The target was inosine/xanthosine triphosphatase from the Parcubacteria group.

Target sequence: MKIIIGSTSERKIDIARKILTEQLSLSTDLHIEGYKSNSGVPDTPYDKQTFDGSKNRAEDAKNNIPSADMWVGLESGLVERYGHIYEEAWCTIFTKDETFYGYSSGLKVPDFILGEMKKLNKEHCDVMAILEEKYGNLPNDTWGTYSGGMIAREVSLEEALRNTLIQIIAPDHSFYKQK

Starting nanobody, numbered sequentially along its chain: QVQLQESGGGLVQAGGSLTLSCAVSGLLFNRVVVGWFRQAPGKEREFVAAIIVVFDVSYYTDSVKGRFTISRDNAKNTVFLQMNSLKPEDTAVYYCAAVHLRRHLDVRDQDEYKYWGQGTQVTVSS

Structure prediction before any mutation:
């Protein structure tokens, strides 16, 4: 079974391999590879842009490698909920005939990070890069940096992918399997 | 209710071809795994081929690889087993079986399949 991840990010590919191997414990080996996809969204997507980015990555991979069996797009981005900013992840899965979407819960962006974005008039990704240079030895992970290492961004990417896959692989008694 | 209707069995000479069909009703066809199993007289039922419909991904037992092809038609909710280069050893009752795809499903294990057809006889004469 051939699966294309709409990214060349080793982190996204490794997360996808881990979750797909765990959840699709089928009778055959999974062949999982990355594809440098066009997200069509900014480096720090906001609101609907995060969803669009996940969809565009999967769609671009499908259009360019149509011989695969499954195409996966993963995108992290920011969202406003009730006056507060969170980081979440979105997942899109294409099969030959269908499309599936899912997303993660969010981790609140620290007020300090939001303040630096405003002070420097820079996007979230640029601020994170500046802080990494300034302080050094920060986790190479936005959630790890926020939490002092208590939680990693892989948690959100895994949740987004798992919440999307469950729509296909939920057990027979689930409401996803009711006709 | 769930029903699996097999057709296409019969008598054929060695080297000949047959196409078996399995019409699936009462399940979400795009969420099923359909397997073909066969049982020769006095033997245990054995795995032949399976398809995961949503992914269009197929599996075969070694003795039929390159000779048998499993396929789907989503518009008809039907799975086909094209059997080419038939051998006398392929003589058996062929059963289609189905289950909804789930995690950790072994498509080759007959105990994974919840629904079974009545079987169709395939006889290959020498």
């Amino acid at each position: 079974m051939k699966i294309i991840i709409g990214s060349t990010s080793e982190r996204k590919i490794d997360i996808a391999r881990k979750i797909l191997t765990e959840q699709l414990s089928l009778s055959t080996d999974l062949h999982i590879e990355g594809y440098k996809s066009n997200s069509g969204v900014p480096d720090t997507p906001y609101d609907k842009q995060t969803f669009d980015g996940s969809k565009n990555r999967a769609e671009d991979a499908k259009n360019n490698i149509p011989s695969a069996d499954m195409w996966v797009g993963l995108e992290s981005g920011l969202v406003e909920r009730y006056g507060h900013i969170y980081e979440e992840a979105w997942c899109t899965i294409f099969t030959k005939d269908e499309t599936f979407y899912g997303y993660s819960s969010g981790l609140k962006v620290p007020d300090f990070i939001l303040g630096e974005m405003k002070k420097l008039n820079k996007e979230h990704c640029d601020v994170m890069a500046i802080l990494e240079e300034k302080y050094g030895n920060l986790p190479n992970d936005t959630w790890g940096t926020y939490s002092g290492g208590m939680i990693a961004r892989e948690v959100s990417l895994e949740e987004a992918l798992r919440n999307t896959l469950i729509q296909i692989i939920a057990p027979d008694h689930s409401f996803y399997k009711q006709k | 209710q769930v029903q699996l209707q097999e057709s296409g069995g019969g008598l054929v000479q060695a080297g000949g071809s047959l196409t078996l069909s399995c019409a699936v009703s009462g399940l979400l066809f795009n969420r099923v795994v359909v397997g073909w199993f066969r049982q020769a007289p006095g033997k245990e039922r054995e795995f032949v081929a399976a398809i995961i419909v949503v992914f269009d991904v197929s599996y075969y037992t070694d003795s039929v690889k390159g000779r048998f092809t499993i396929s789907r038609d989503n518009a008809k909710n039907t799975v086909f087993l094209q059997m080419n280069s038939l051998k006398p050893e392929d003589t058996a009752v062929y059963y289609c079986a189905a289950v909804h795809l789930r995690r950790h499903l072994d498509v080759r294990d007959q105990d994974e399949y919840k629904y079974w057809g009545q079987g169709t006889q395939v006889t290959v004469s020498s």

All structures and outcomes reported here were computed rather than measured, and remain plausible but untested predictions.

## Variant 1: L28T+H100L

Introducing L28T+H100L into the binder lowered its predicted affinity. In CDR1, Leu28 had rested against target Lys177 and Lys179, whereas the shorter threonine only grazed Lys179. In CDR3, Leu100 still met target Asp172 and Lys177 but lacked the histidine's hydrogen bond to Asp172. Either loss could have been responsible, and the starting design remained the parent.

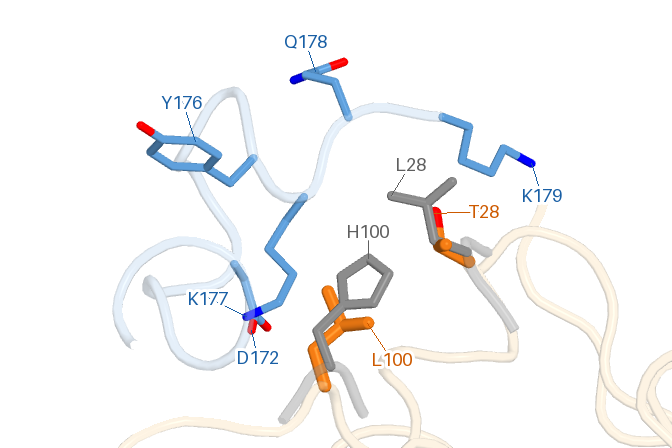
L28T+H100L near target Asp172, Lys177 and Lys179, with old side chains in gray, new ones in orange and target residues in blue. These views use one predicted model apiece and draw its polar contacts as dashes; the discussion ignores those that don't recur across predictions.

## Variant 2: R103Q

In the model, the R103Q variant seemed to bind about as strongly as the parent. Glutamine preserved this CDR3 position's contact with target Gln23, although a main-chain hydrogen bond to target Ile169 disappeared. Neither that bond nor the positive charge appeared essential. The swap was not kept.

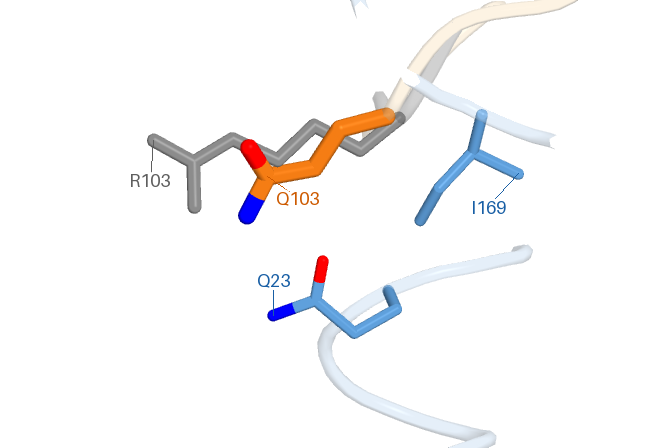
R103Q beside target Gln23 and Ile169.

## Variant 3: Y59A

For Y59A, predicted binding was steady. Tyr59 in CDR2 had lain against target Ser27 and Thr28, while alanine made no lasting contact. The ring therefore seemed to contribute little on this polar loop, and the parent was unchanged.

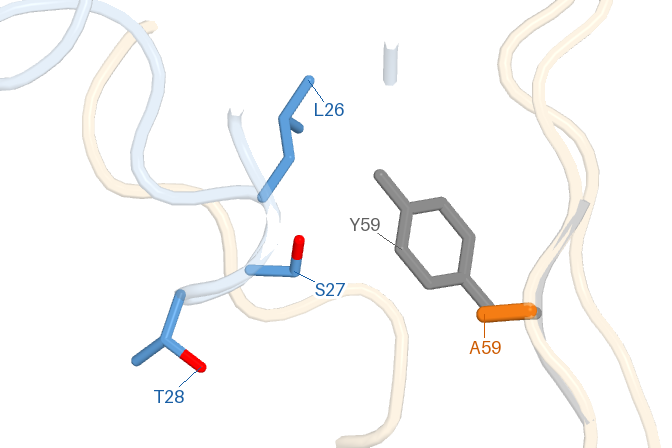
Y59A beside target Leu26, Ser27 and Thr28.

## Variant 4: G26E+I52T

With G26E+I52T, computed binding went down sharply. Ile52 in CDR2 had packed against target Leu26, which threonine scarcely reached, and Glu26 in CDR1 lost the glycine's marginal contact with target Lys179. Weaker hydrophobic packing or the loss of glycine's backbone freedom may have outweighed the contacts gained elsewhere. Both swaps were discarded.

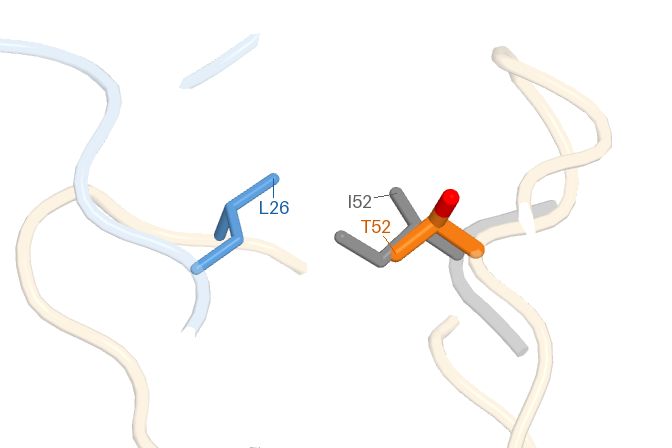
I52T beside target Leu26.

## Variant 5: H100Y+D106N

Introducing H100Y+D106N into CDR3 raised the predicted affinity. Tyr100 stayed against target Asp172 and Lys177, exchanging the histidine's hydrogen bond to Asp172 for one to the Lys177 backbone. Binder residue 106 lost its charge but only brushed target Ser27 in either form. Tyrosine's longer reach offered one explanation, though neither swap was tested alone. This variant became the parent.

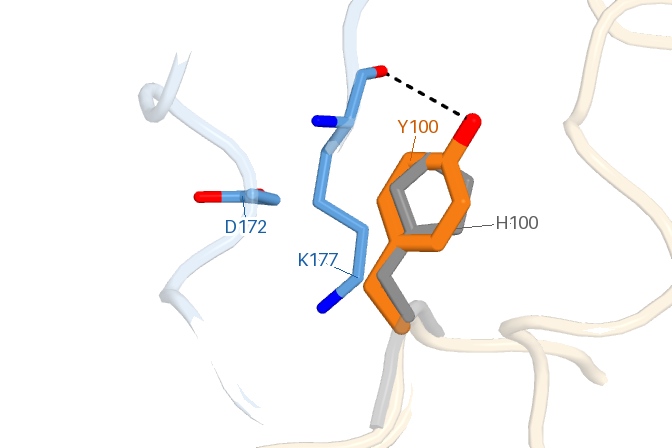
H100Y beside target Asp172 and Lys177.

## Variant 6: R31K+Y100S

The R31K+Y100S variant was predicted to bind far less strongly than the parent. Arg31 in CDR1 had formed a salt bridge with target Glu98 and leaned on target Phe100. Lysine, equally charged but lacking the flat guanidinium group, lost both contacts and bonded instead to the target backbone at Gln167 and Tyr176. Binder Ser100 hydrogen-bonded to target Asp172 in place of Lys177. Either rearrangement could have been costly, and neither swap was retained.

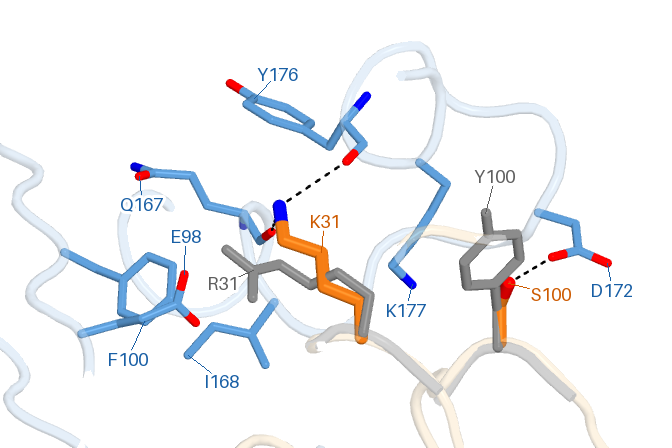
R31K+Y100S among target Glu98, Phe100, Gln167, Asp172, Tyr176 and Lys177.

## Variant 7: L101I+V107I

For L101I+V107I, modelled binding was higher. Ile101 in CDR3 kept the contact with target Ile169 and the backbone hydrogen bond to target Lys177, and also reached target Leu26 and Ile168. Binder Ile107, like the valine, only skimmed the target. Binder Leu105 gained a main-chain bond with target Ser25, while Tyr100 lost its bond to target Lys177. A closer hydrophobic fit at 101 was plausible but not isolated, and both swaps were carried forward.

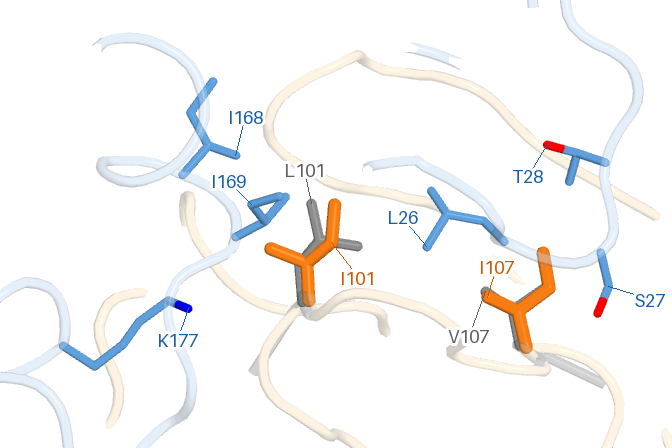
L101I+V107I near target Leu26, Thr28, Ile168 and Ile169.

## Variant 8: H104L

With H104L, predicted binding stayed level. Both histidine and leucine at this CDR3 position paired with target Ser25 backbone to backbone. That hydrogen bond uses no side-chain atoms, which probably explained the tolerance. The parent kept His104.

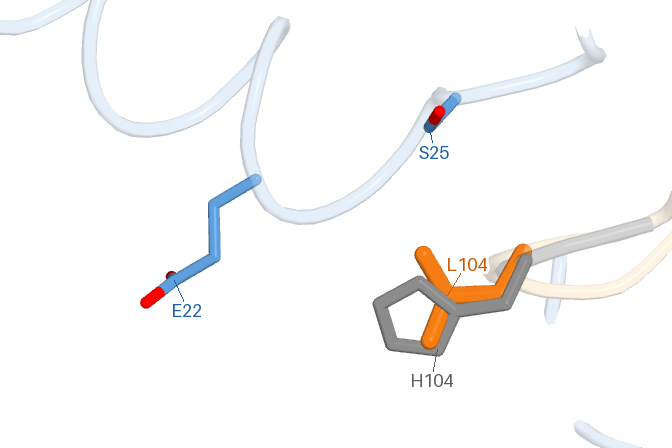
H104L beside target Glu22 and Ser25.

## Variant 9: R108F

Introducing R108F raised the binder's computed affinity. Arg108 in CDR3 had no stable target contact in the parent, whereas phenylalanine settled against target Ser27 and Thr28. A rigid ring presumably covered this loop better than a flexible, charged chain, even though binder Asn106 lost a hydrogen bond to target Ser27. The variant became the parent.

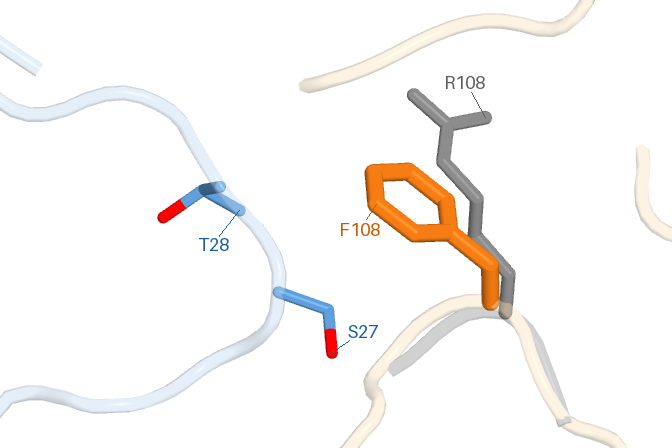
R108F beside target Ser27 and Thr28.

## Variant 10: F55E+Y59F

In the model, the F55E+Y59F variant seemed to bind far less strongly than the parent. Phe55 in CDR2 had occupied a largely hydrophobic patch of target Met1, Leu24, Met70, Thr95 and Ile168, where a carboxylate would probably be unwelcome. Binder Tyr59, next to target Thr28, lost only its hydroxyl. The variant could not be placed reliably on the target, so its contacts were unknown, and it was dropped.

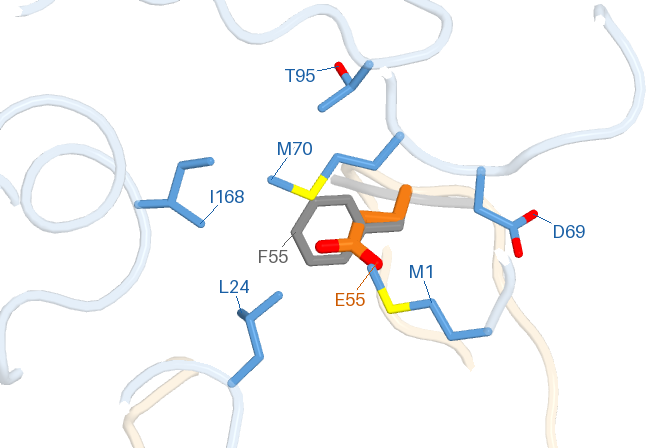
F55E laid onto the parent's pose, near target Met1, Leu24, Met70, Thr95 and Ile168.

## Variant 11: I101M+L105T

For I101M+L105T, predicted binding was much lower. Binder Met101 kept target Leu26 and Ile169 within reach but not Ile168. Binder Thr105 still touched target Leu26 but lost the main-chain bond with target Ser25, and binder Phe55 separated from target Leu24. The pair appeared to loosen both hydrophobic packing and backbone pairing, and was rejected.

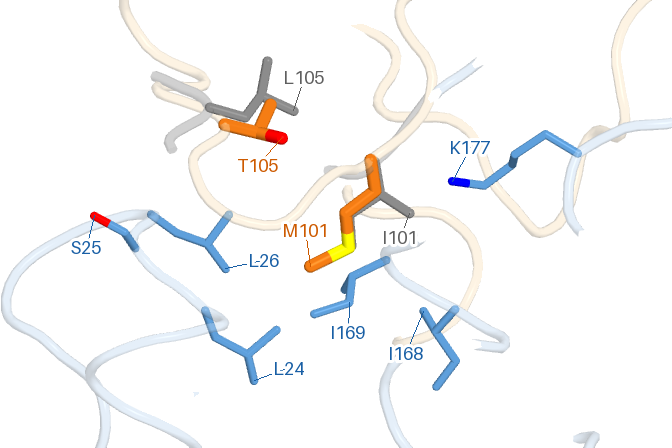
I101M+L105T near target Ser25, Leu26, Ile168 and Ile169.

## Variant 12: L28T+V57A

With L28T+V57A, modelled binding went down. Threonine again gave up the leucine's packing on target Lys177 and Lys179, while the CDR2 contact at 57 moved from target Asp69 to Met1. Both variants containing L28T had fared worse, suggesting that leucine suited the lysines' aliphatic stems, although the swap was never made alone. The parent stood.

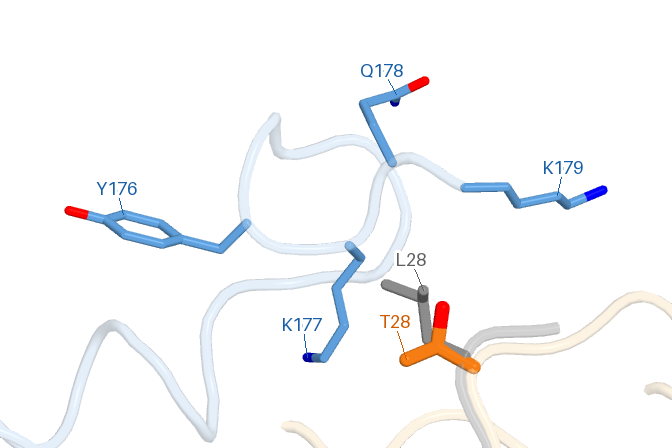
L28T beside target Tyr176 through Lys179.

## Variant 13: I101W

Introducing I101W greatly lowered the predicted affinity. Tryptophan reached target Leu24 but lost the contact with target Ile168 and the backbone bond to target Lys177. Binder His104 and Leu105 also lost their main-chain bonds with target Ser25. The indole was probably too bulky to fit without shifting the neighbouring stretch of CDR3, and Ile101 was retained.

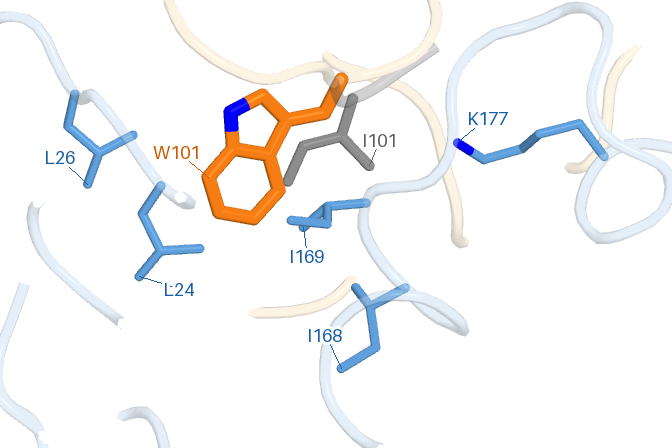
I101W among target Leu24, Leu26, Ile168, Ile169 and Lys177.

## Variant 14: H104F+L105Y

The H104F+L105Y variant was predicted to bind less strongly than the parent. Both binder positions lost their hydrogen bonds with target Ser25. Phe104 only grazed target Glu22 and Ser25, while Tyr105 remained on target Leu26. Since leucine had been tolerated at 104 in an earlier parent, added aromatic bulk seemed a likelier cause than the absence of histidine. The pair was set aside.

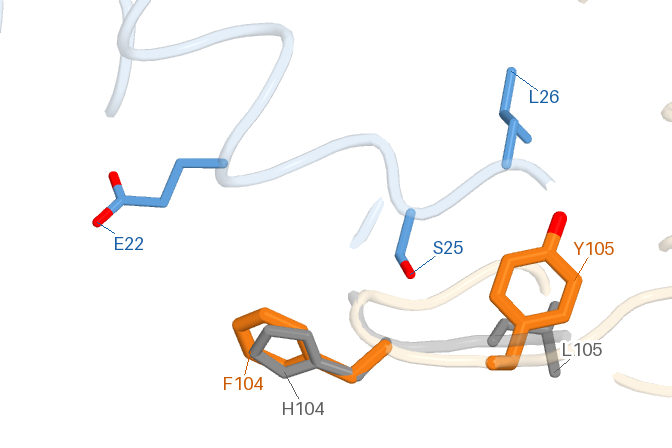
H104F+L105Y beside target Glu22, Ser25 and Leu26.

## Variant 15: F55H+I101R

For F55H+I101R, computed binding was far lower. In the parent, Phe55 and Ile101 both touched target Ile168 and nearby nonpolar residues. No dependable binding geometry emerged for the variant, so the cost of burying a polar ring and a positive charge there could only be inferred. Neither swap was kept.

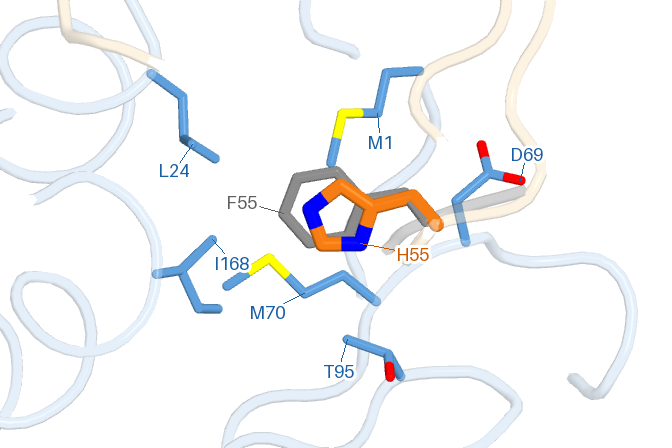
F55H laid onto the parent's pose, near target Met1, Leu24, Met70, Thr95 and Ile168.

## Variant 16: F55E

With F55E alone, predicted binding fell steeply. Again the model found no reliable placement, showing that this swap did not need Y59F to have that effect. Glutamate probably could neither replace the ring's packing around target Leu24, Met70 and Ile168 nor repay the cost of shedding water there. The parent kept Phe55.

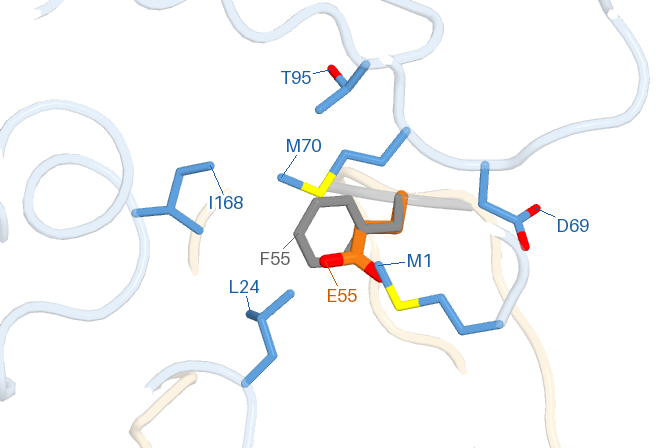
F55E alone, superimposed on the parent's pose near target Met1, Leu24, Met70 and Ile168.

## Variant 17: G26S+F55W

Introducing G26S+F55W lowered the expected affinity. Binder Ser26, like glycine, barely reached target Lys179. Binder Trp55 stayed on the hydrophobic patch but exchanged target Ile168 for Asp69, and binder Ile101 lost contact with target Ile169. The larger ring may have fitted less well, though an effect of replacing glycine could not be excluded. The variant was not adopted.

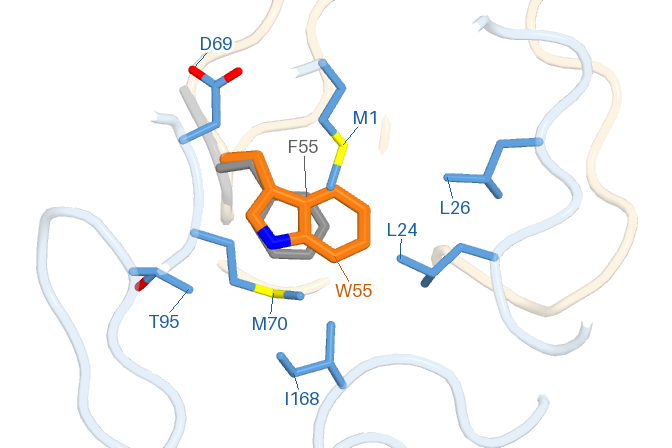
F55W among target Met1, Leu24, Asp69, Met70, Thr95 and Ile168.

## The final design and the target's preferences

The best design was variant 9, which carried H100Y+L101I+D106N+V107I+R108F, all in CDR3. Its interface was modelled with confidence, and it was predicted to bind far more strongly than the starting nanobody.

Final sequence: QVQLQESGGGLVQAGGSLTLSCAVSGLLFNRVVVGWFRQAPGKEREFVAAIIVVFDVSYYTDSVKGRFTISRDNAKNTVFLQMNSLKPEDTAVYYCAAVYIRRHLNIFDQDEYKYWGQGTQVTVSS

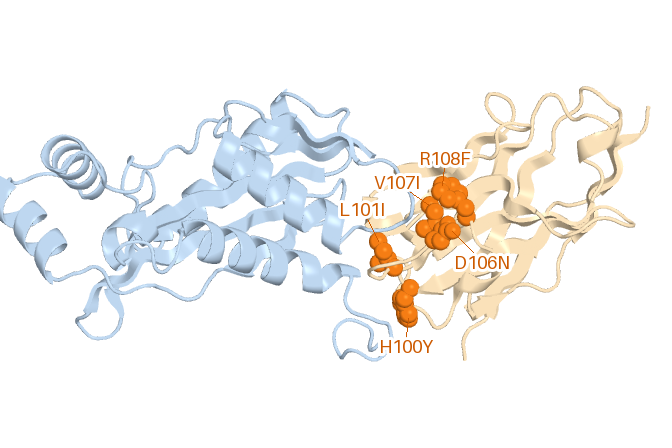
The final complex, with the target in pale blue, the binder in pale orange and side chains that differ from the start as orange spheres.

The predictions favoured a closely fitted hydrophobic centre, with binder Phe55 on target Met1, Leu24, Met70, Thr95 and Ile168, and binder Ile101 on target Leu26, Ile168 and Ile169. Around it, they favoured phenylalanine at binder position 108 over target Ser27 and Thr28, and residues at 104 and 105 that preserved backbone pairing with target Ser25. Paired swaps gave less direct support to binder Tyr100 beside target Asp172 and Lys177, Leu28 against the target's C-terminal lysines, and Arg31 bridging to target Glu98.

Binder positions 59, 103 and 104 each tolerated a single swap without gain. The changes to avoid, according to the predictions, were charge or extra bulk at 55 and 101, large rings at 104 and 105 together and, more tentatively, threonine in place of the hydrophobic side chains at 28, 52 and 105.